# Antibody Fv variants against a bacterial DUF433 domain-containing protein

The target is a bacterial DUF433 domain-containing protein: MSKESVIIEHIEITPGVLGGKPCISGHRIAVEYIAEMYLKMGISIEEIAGKYDLPLASVHAAMTYYYDHRQEIDRRTAESRARVEELKRNSPPSPLQEKLRAIRGE

The starting Fv, numbered sequentially along each chain: VH: QITLKESGPTLVKPTQTLTLTCTFSGFSLSTDTVGVSWIRQPPGKALEWLASITKKDSKFNNPSLKSRLTVTKDTSKNQVVLTMTNMDPVDTATYYCARTRKGDIKLGDFEVWGQGTLVTVSS VL: DIQMTQSPSSLSTSVGDRVTITCRASQGITDSLAWYQQKPGKAPKLLIYAADDLQSGVASRFSGSGSGTDFTFTISSLQPEDVATYFCQQDKGLSSTFGQGTKLEIK

The predicted pose of the binder on its target:
């Protein structure tokens, strides 16, 4: 006896699309992208759907997928940030960048 | 091949309303799934996004200008129209229309640009 | 609104040199960042989208990296035809903003 998942058709992983990130099916819109807009930027599901011309169901499915896989998604984000920090250590700031940092109090 | 062309007045007096039209060739607004945006650039300065309209007519305006901007789409004429009210000399810029990458529904990946039209606002 | 701070504002370097330009977003934008090249008198040309994806027809010496708030654009070996102004652009929220630009010259 088996049960069939019924939400998977909204989210897909396609090799070569956004580095294999989970995306809304048929679009180059990553789940983490939707999650950041909703959770961090406070943009409503309806506004997100309007911006990308998406069914509300697809945007809700992206959030469902995020909550079901948040540890992996957040780990991947953290690894990407660590790589950026390593690149910054290997590329010393220009004199102009140093002046801009001083002006902004960085 | 795909082209976009901006048309409209090149000289506008302060307080007047600017109307610019973006005309598309090589693809169809009625059948192709693309978003269209307006961007301006004052001489020697940075690009500034003005407004976008999606394929399904969702509209987004730069919040610093939003009450001044209206964007509409006329698919029968293959055109997108920008209206900007209460023009001021600081609005002097080259105005571009651009469309998003075909196959992706996004506001901001401007794959194809018009050549731009300089609009001067002066007495 | 999300502000984009681009560094440096201008850069003069030699043919064959590696060029690095950075953009910082005032808040997280994940990978919703594009890079454009603009030559004098011309409209901008899209080079990089989604932070690190090369637009079709763009030379492989151009690349991008980053996620979140800090992004880097690189020309691996500068060519004479790369003299231009370069802009980053974010499109995460309901609005889009550009960096102030980096004018690249060859000395």
């Amino acid at each position: 006896m088996s049960k069939e998942s019924v939400i998977i058709e909204h989210i897909e992983i396609t090799p070569g699309v956004l580095g294999g990130k989970p995306c809304i099916s048929g679009h180059r819109i990553a789940v983490e992208y939707i999650a950041e807009m909703y959770l961090k930027m406070g943009i409503s599901i309806e506004e997100i759907a309007g911006k990308y011309d998406l069914p509300l169901a697809s945007v809700h499915a992206a959030m469902t997928y995020y909550y079901d896989h948040r540890q992996e998604i957040d780990r991947r984000t953290a690894e990407s940030r660590a790589r950026v920090e390593e690149l910054k250590r290997n590329s010393p700031p220009s004199p102009l960048q140093e002046k801009l940092r001083a002006i902004r109090g960085e | 091949q795909i082209t976009l062309k901006e048309s409209g007045p090149t000289l506008v007096k302060p307080t007047q309303t600017l109307t610019l039209t973006c005309t598309f060739s090589g693809f169809s607004l009625s059948t192709d799934t693309v978003g269209v945006s307006w961007i301006r650039q004052p001489p020697g300065k940075a690009l500034e996004w003005l407004a976008s309209i999606t394929k399904k007519d969702s509209k987004f305006n730069n919040p610093s200008l939003k009450s001044r901007l209206t964007v509409t789409k006329d698919t029968s004429k293959n055109q997108v129209v920008l209206t900007m009210t209460n023009m001021d000399p600081v609005d002097t810029a080259t105005y571009y229309c651009a469309r998003t990458r075909k196959g992706d529904i996004k506001l901001g990946d401007f794959e194809v640009w018009g050549q731009g039209t300089l609009v001067t606002v002066s007495s | 609104d999300i502000q984009m701070t681009q560094s440096p504002s201008s850069l003069s370097t030699s043919v064959g040199d590696r060029v690095t330009i950075t953009c910082r977003a005032s808040q997280g934008i994940t990978d919703s960042l594009a890079w454009y090249q603009q030559k004098p008198g011309k409209a901008p040309k899209l080079l990089i989208y989604a932070a690190d994806d090369l637009q079709s027809g763009v030379a492989s010496r151009f690349s991008g990296s980053g996620s979140g708030t800090d992004f880097t654009f690189t020309i691996s070996s500068l060519q004479p035809e790369d003299v231009a102004t370069y802009f980053c652009q974010q499109d995460k929220g309901l609005s889009s903003t550009f960096g102030q630009g980096t004018k690249l010259e060859i000395k």

All structures and binding outcomes here are computed predictions, not measurements.

## The CDR2 and CDR3 loops

The first variant changes VH Thr54, which hydrogen-bonds to target Asp53 and rests against it, to Glu. It ranks lower than the start, which remains the incumbent. No reliable pose emerges, but repulsion between neighbouring carboxylates is a plausible cause.

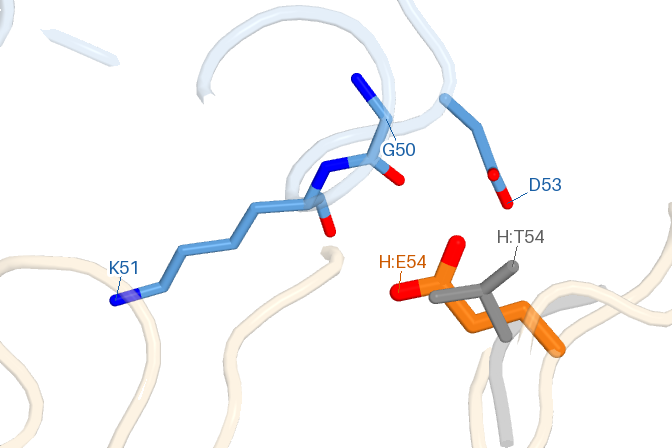
VH Thr54 to Glu, overlaid on the earlier pose, with the old side chain gray, the new one orange, and target Gly50, Lys51 and Asp53 blue. Only one of the repeated predictions is pictured each time, with dashes for its possible hydrogen bonds; the text counts only contacts that most of the models share.

VL Ala50 to Leu enlarges a CDR-L2 residue that only grazes target Leu18. Predicted binding is unchanged. The leucine merely brushes target Arg28, so the position seems peripheral.

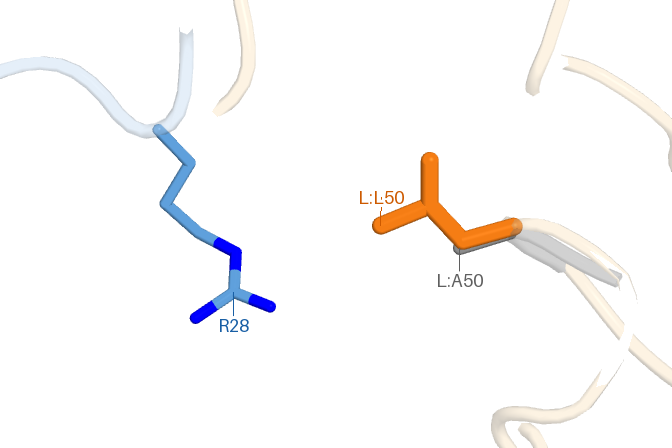
VL Ala50 to Leu near target Arg28, with the old binder overlaid on the new pose.

Next, VH Phe60 to Glu is paired with VL Leu94 to Trp. The phenylalanine lies against target Gly50 and Lys51, the leucine against target Ile43 and Glu47. This variant ranks far lower and cannot be placed with confidence. Lost aromatic packing or crowding by the indole could each be responsible.

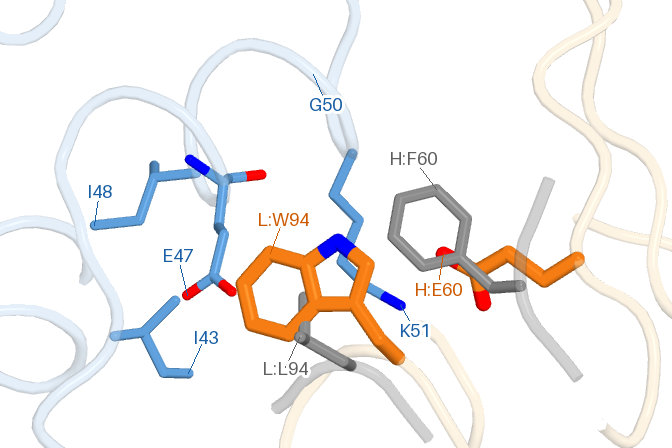
VH Phe60 to Glu and VL Leu94 to Trp, with target Ile43, Glu47, Gly50 and Lys51.

VH Asp104 to Gly removes a CDR-H3 side chain in marginal contact with target Arg28. Predicted binding is reduced, and the pose is uncertain. So faint a contact explains little, though glycine may loosen the loop.

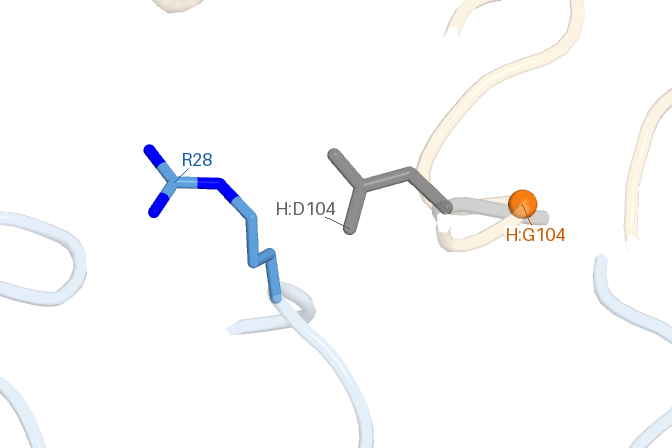
VH Asp104 to Gly near target Arg28, overlaid on the earlier pose.

## VL against the target's helices

VL Thr30 to Phe alters a CDR-L1 residue sitting on target Tyr33 and Glu36. The variant ranks far higher and becomes the incumbent. The ring keeps both contacts and reaches target Glu32, probably covering the helix more fully. The pose shifts, giving up VH Thr54's packing on target Asp53, VH Ser58's hydrogen bond to target Gly50 and VL Ile2's contact with target Met41.

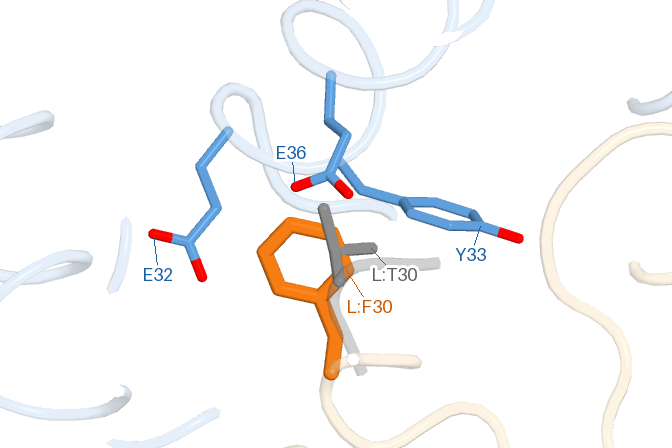
VL Thr30 to Phe, with target Glu32, Tyr33 and Glu36.

VL Asp91, which holds target Lys51 through a salt bridge and a backbone hydrogen bond, is changed to Ala. This is predicted to be harmless, though it is not carried forward. The backbone bond survives a shift that separates VH Ile105 from target Tyr52, and the salt bridge appears dispensable.

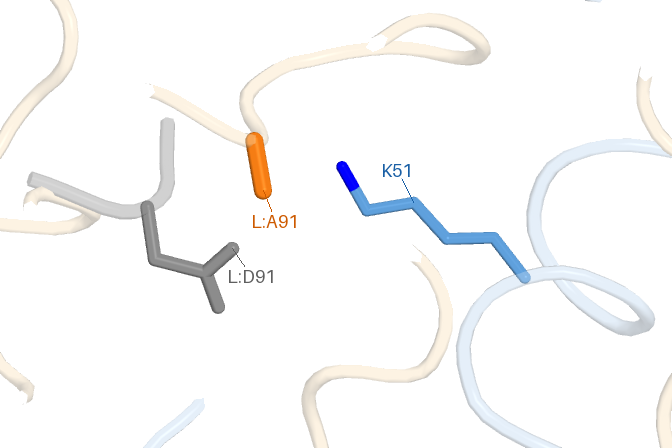
VL Asp91 to Ala beside target Lys51.

## VH around target Asp53

VH Thr33 to Arg comes with VH Lys55 to Arg. The threonine has no stable contact, while the lysine leans on target Asp53. Predicted binding is improved, and both substitutions enter the incumbent. Each arginine forms a salt bridge with target Asp53, and VH Arg33 also hydrogen-bonds to the backbone of target Tyr52 and Asp53. The pose moves, and VH Ile105 leaves target Tyr52. Surrounding the carboxylate with guanidinium groups probably helps, but neither substitution can be credited alone.

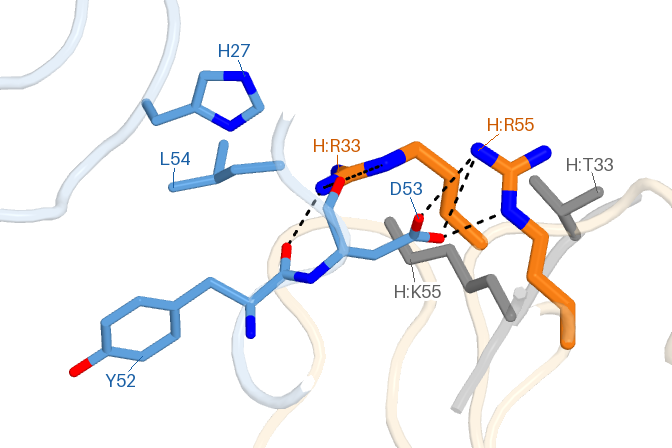
VH Thr33 to Arg and VH Lys55 to Arg, with target His27, Tyr52, Asp53 and Leu54.

## CDR-L1 and the CDR3 loops

VL Phe30 to Tyr and VL Leu94 to Lys change the ring on target Glu32, Tyr33 and Glu36 and the leucine on target Ile43 and Glu47. Together they are predicted to be harmful. The tyrosine hydrogen-bonds to target Glu36 and the lysine forms a salt bridge with target Glu47. In the shifted pose, VL Lys92 trades packing on target Glu36 for Tyr33, and VL Asp31 loses its hydrogen bond to that tyrosine. The new polar contacts may not repay the cost of shedding water.

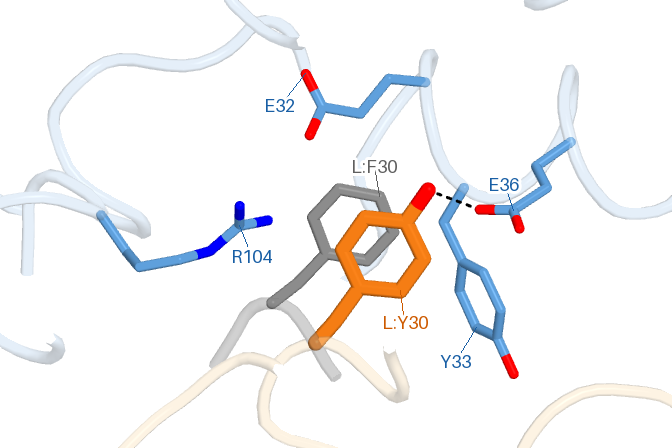
VL Phe30 to Tyr, with target Glu32, Tyr33, Glu36 and Arg104.

VH Ile105, now resting on target Asp53, is changed to Met. The variant ranks level with the incumbent. Methionine spans target Tyr52 and Asp53, but the added contact seems worth little.

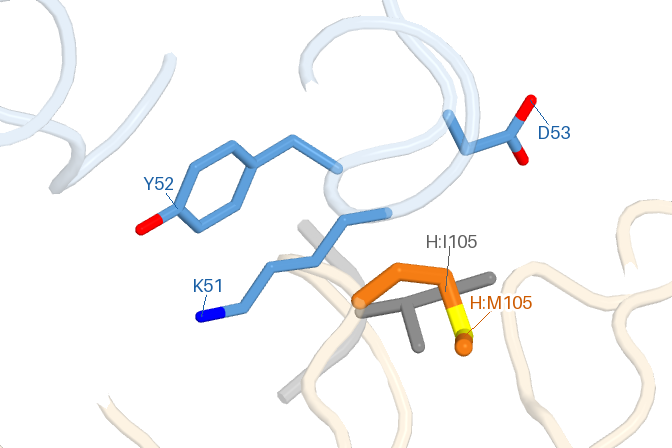
VH Ile105 to Met, with target Lys51, Tyr52 and Asp53.

VL Gly93 to Met adds a side chain where the CDR-L3 backbone hydrogen-bonds to target Lys51. Predicted binding is sharply reduced. The bond persists and the methionine meets target Met41, while VL Lys92 loses its packing on target Glu36. These changes hardly explain so large a drop; the loop may need glycine's small size or backbone freedom.

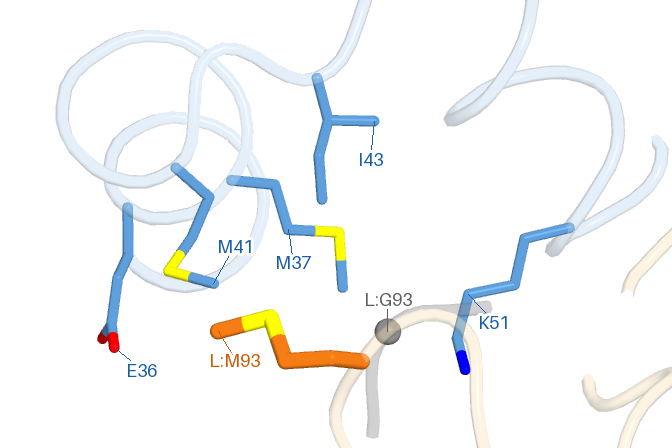
VL Gly93 to Met, with target Glu36, Met37, Met41, Ile43 and Lys51.

VH Ile105 to Tyr puts a ring in place of the side chain touching target Asp53. The ranking holds steady. The tyrosine settles on target Tyr52 and the pose shifts, giving VL Asp91 a salt bridge to target Lys51. Losses may offset this: VH Asp104 no longer bonds to target His27 or touches Ile29, and VL Asp31 releases target Tyr33.

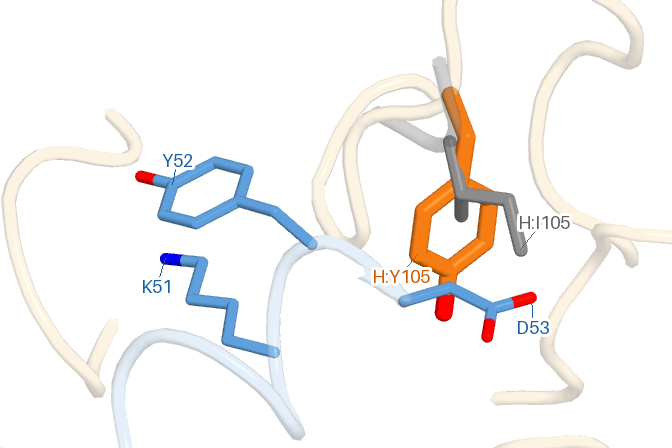
VH Ile105 to Tyr, with target Lys51, Tyr52 and Asp53.

VL Phe30 to Tyr returns, now with VL Leu94 to Asn, again replacing the residues on target Glu32, Tyr33 and Glu36 and on target Ile43 and Glu47. Predicted binding is unchanged, and the incumbent stays. The tyrosine hydrogen-bonds to target Glu36, while the asparagine keeps leucine's contacts and hydrogen-bonds to target Glu47. Since both pairings share the tyrosine, VL Lys94 is the likelier liability in the earlier one.

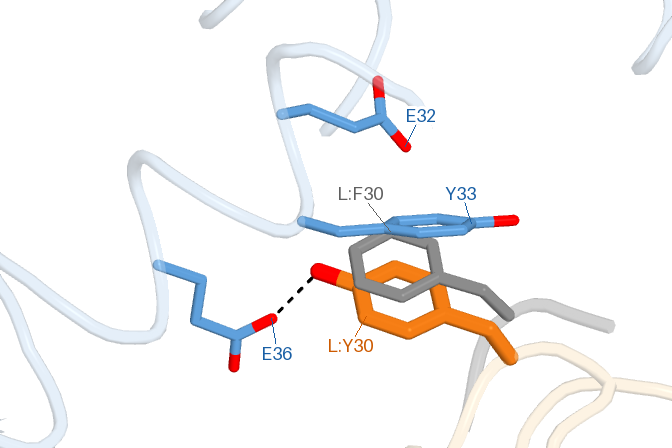
VL Phe30 to Tyr, with target Glu32, Tyr33 and Glu36.

## Around target Tyr33, Met41 and Tyr52

VL Asp31 to Glu lengthens a side chain hydrogen-bonded to target Tyr33. The variant ranks about the same. Glutamate keeps the bond and adds a salt bridge to target Lys21, perhaps too exposed to matter.

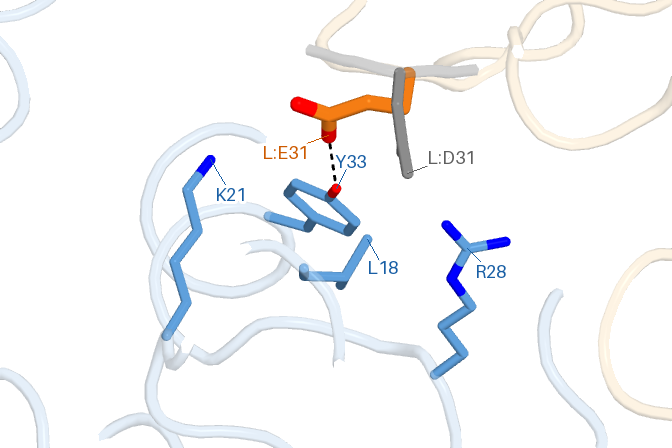
VL Asp31 to Glu, with target Leu18, Lys21, Arg28 and Tyr33.

VL Lys92 to Phe replaces a residue that lies along target Glu36 and Met41 and forms a salt bridge with the former. The substitution is predicted to be helpful and joins the incumbent. The ring nestles among target Tyr33, Glu36, Met37 and Met41. This largely nonpolar patch apparently suits an aromatic group better than a charge.

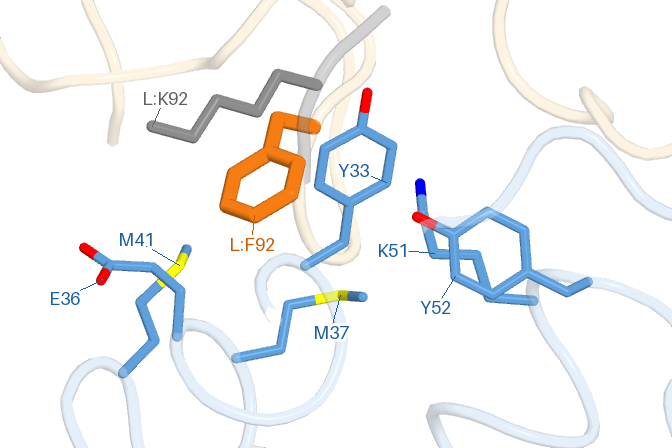
VL Lys92 to Phe, with target Tyr33, Glu36, Met37 and Met41.

VH Ile105, which in this incumbent only skims target Tyr52, is shortened to Val. The change is predicted to be harmless, although valine makes no lasting contact. With Met and Tyr also neutral, this position seems to contribute little.

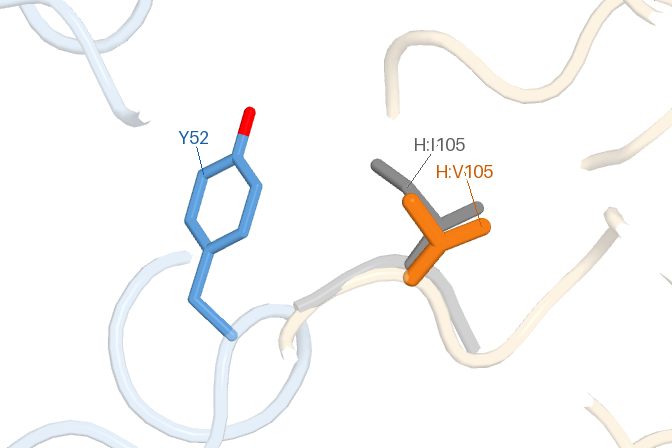
VH Ile105 to Val near target Tyr52.

VL Asp31 to Tyr removes a carboxylate that now pairs with target Arg28 and hydrogen-bonds to target Tyr33. Predicted binding stays where it was. The new ring only grazes target Leu18 and Tyr33, suggesting that those polar contacts are expendable.

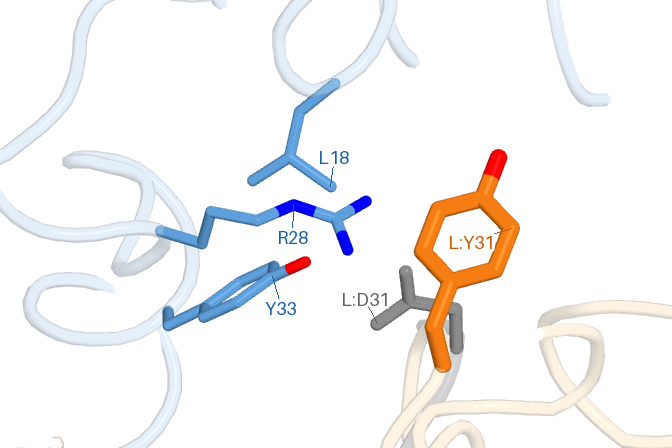
VL Asp31 to Tyr, with target Leu18, Arg28 and Tyr33.

VL Gln27 to Trp enlarges a residue just within reach of target Met41. It ranks alongside the incumbent and is not kept. The indole hydrogen-bonds to target Glu36 and lies against target Lys40 and Met41; the contacts do not explain why this brings no gain.

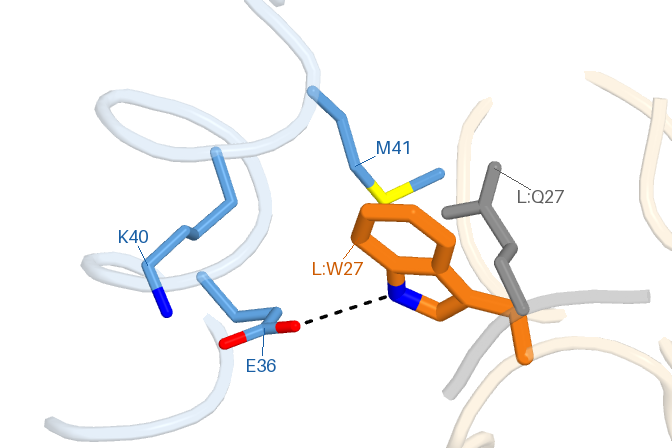
VL Gln27 to Trp, with target Glu36, Lys40 and Met41.

VL Phe30 to Asn is combined with VL Gly93 to Asp. The ring covers target Glu32, Tyr33 and Glu36, and the glycine backbone bonds to target Lys51. The variant ranks lower. Asparagine touches target Tyr33 and hydrogen-bonds to Glu36 but misses Glu32, while aspartate keeps the backbone bond. Losing the ring, the glycine or both could account for the drop.

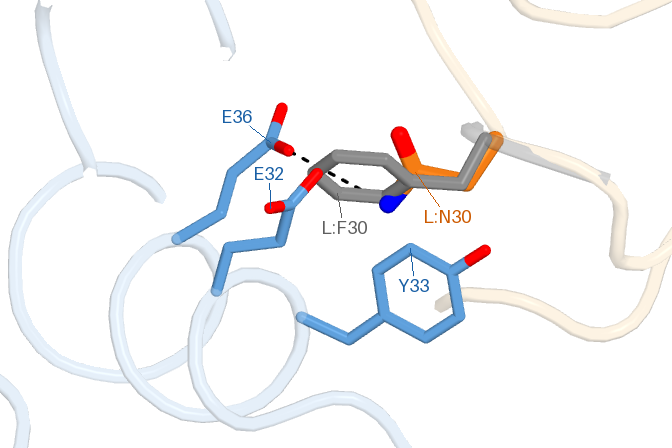
VL Phe30 to Asn, with target Glu32, Tyr33 and Glu36.

## The whole interface

The best design carries VH Thr33 to Arg, VH Lys55 to Arg, VL Thr30 to Phe and VL Lys92 to Phe. It ranks far higher than the start, and its interface is confidently predicted.

Its sequence: VH: QITLKESGPTLVKPTQTLTLTCTFSGFSLSTDRVGVSWIRQPPGKALEWLASITRKDSKFNNPSLKSRLTVTKDTSKNQVVLTMTNMDPVDTATYYCARTRKGDIKLGDFEVWGQGTLVTVSS VL: DIQMTQSPSSLSTSVGDRVTITCRASQGIFDSLAWYQQKPGKAPKLLIYAADDLQSGVASRFSGSGSGTDFTFTISSLQPEDVATYFCQQDFGLSSTFGQGTKLEIK

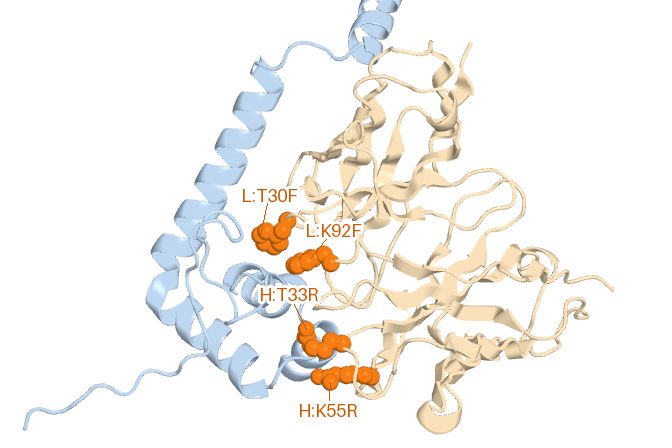
The final complex, with the target pale blue, the binder pale orange and side chains that differ from the start as orange spheres.

The predictions favor aromatic packing on the target's helical surface from Glu32 to Met41. Phenylalanine at VL 30 and at VL 92 each improves predicted binding as a single substitution, the former greatly. Around target Asp53 they favor positive charge, supplied by VH Arg33 and Arg55, tested only together, alongside VH Lys56.

They also favor keeping VL Gly93 and VH Phe60 against target Lys51, VH Asp104 against target His27 and Ile29, and a medium-sized, uncharged residue at VL 94 against target Ile43 and Glu47. The evidence for VH 60 and VL 94 comes only from paired substitutions.

The predictions argue against an acid at VH 54, glycine at VH 104 and bulk at VL 93. VH 105 and VL 27, 31, 50 and 91 tolerate the substitutions tried, but added contacts among them bring no predicted gain.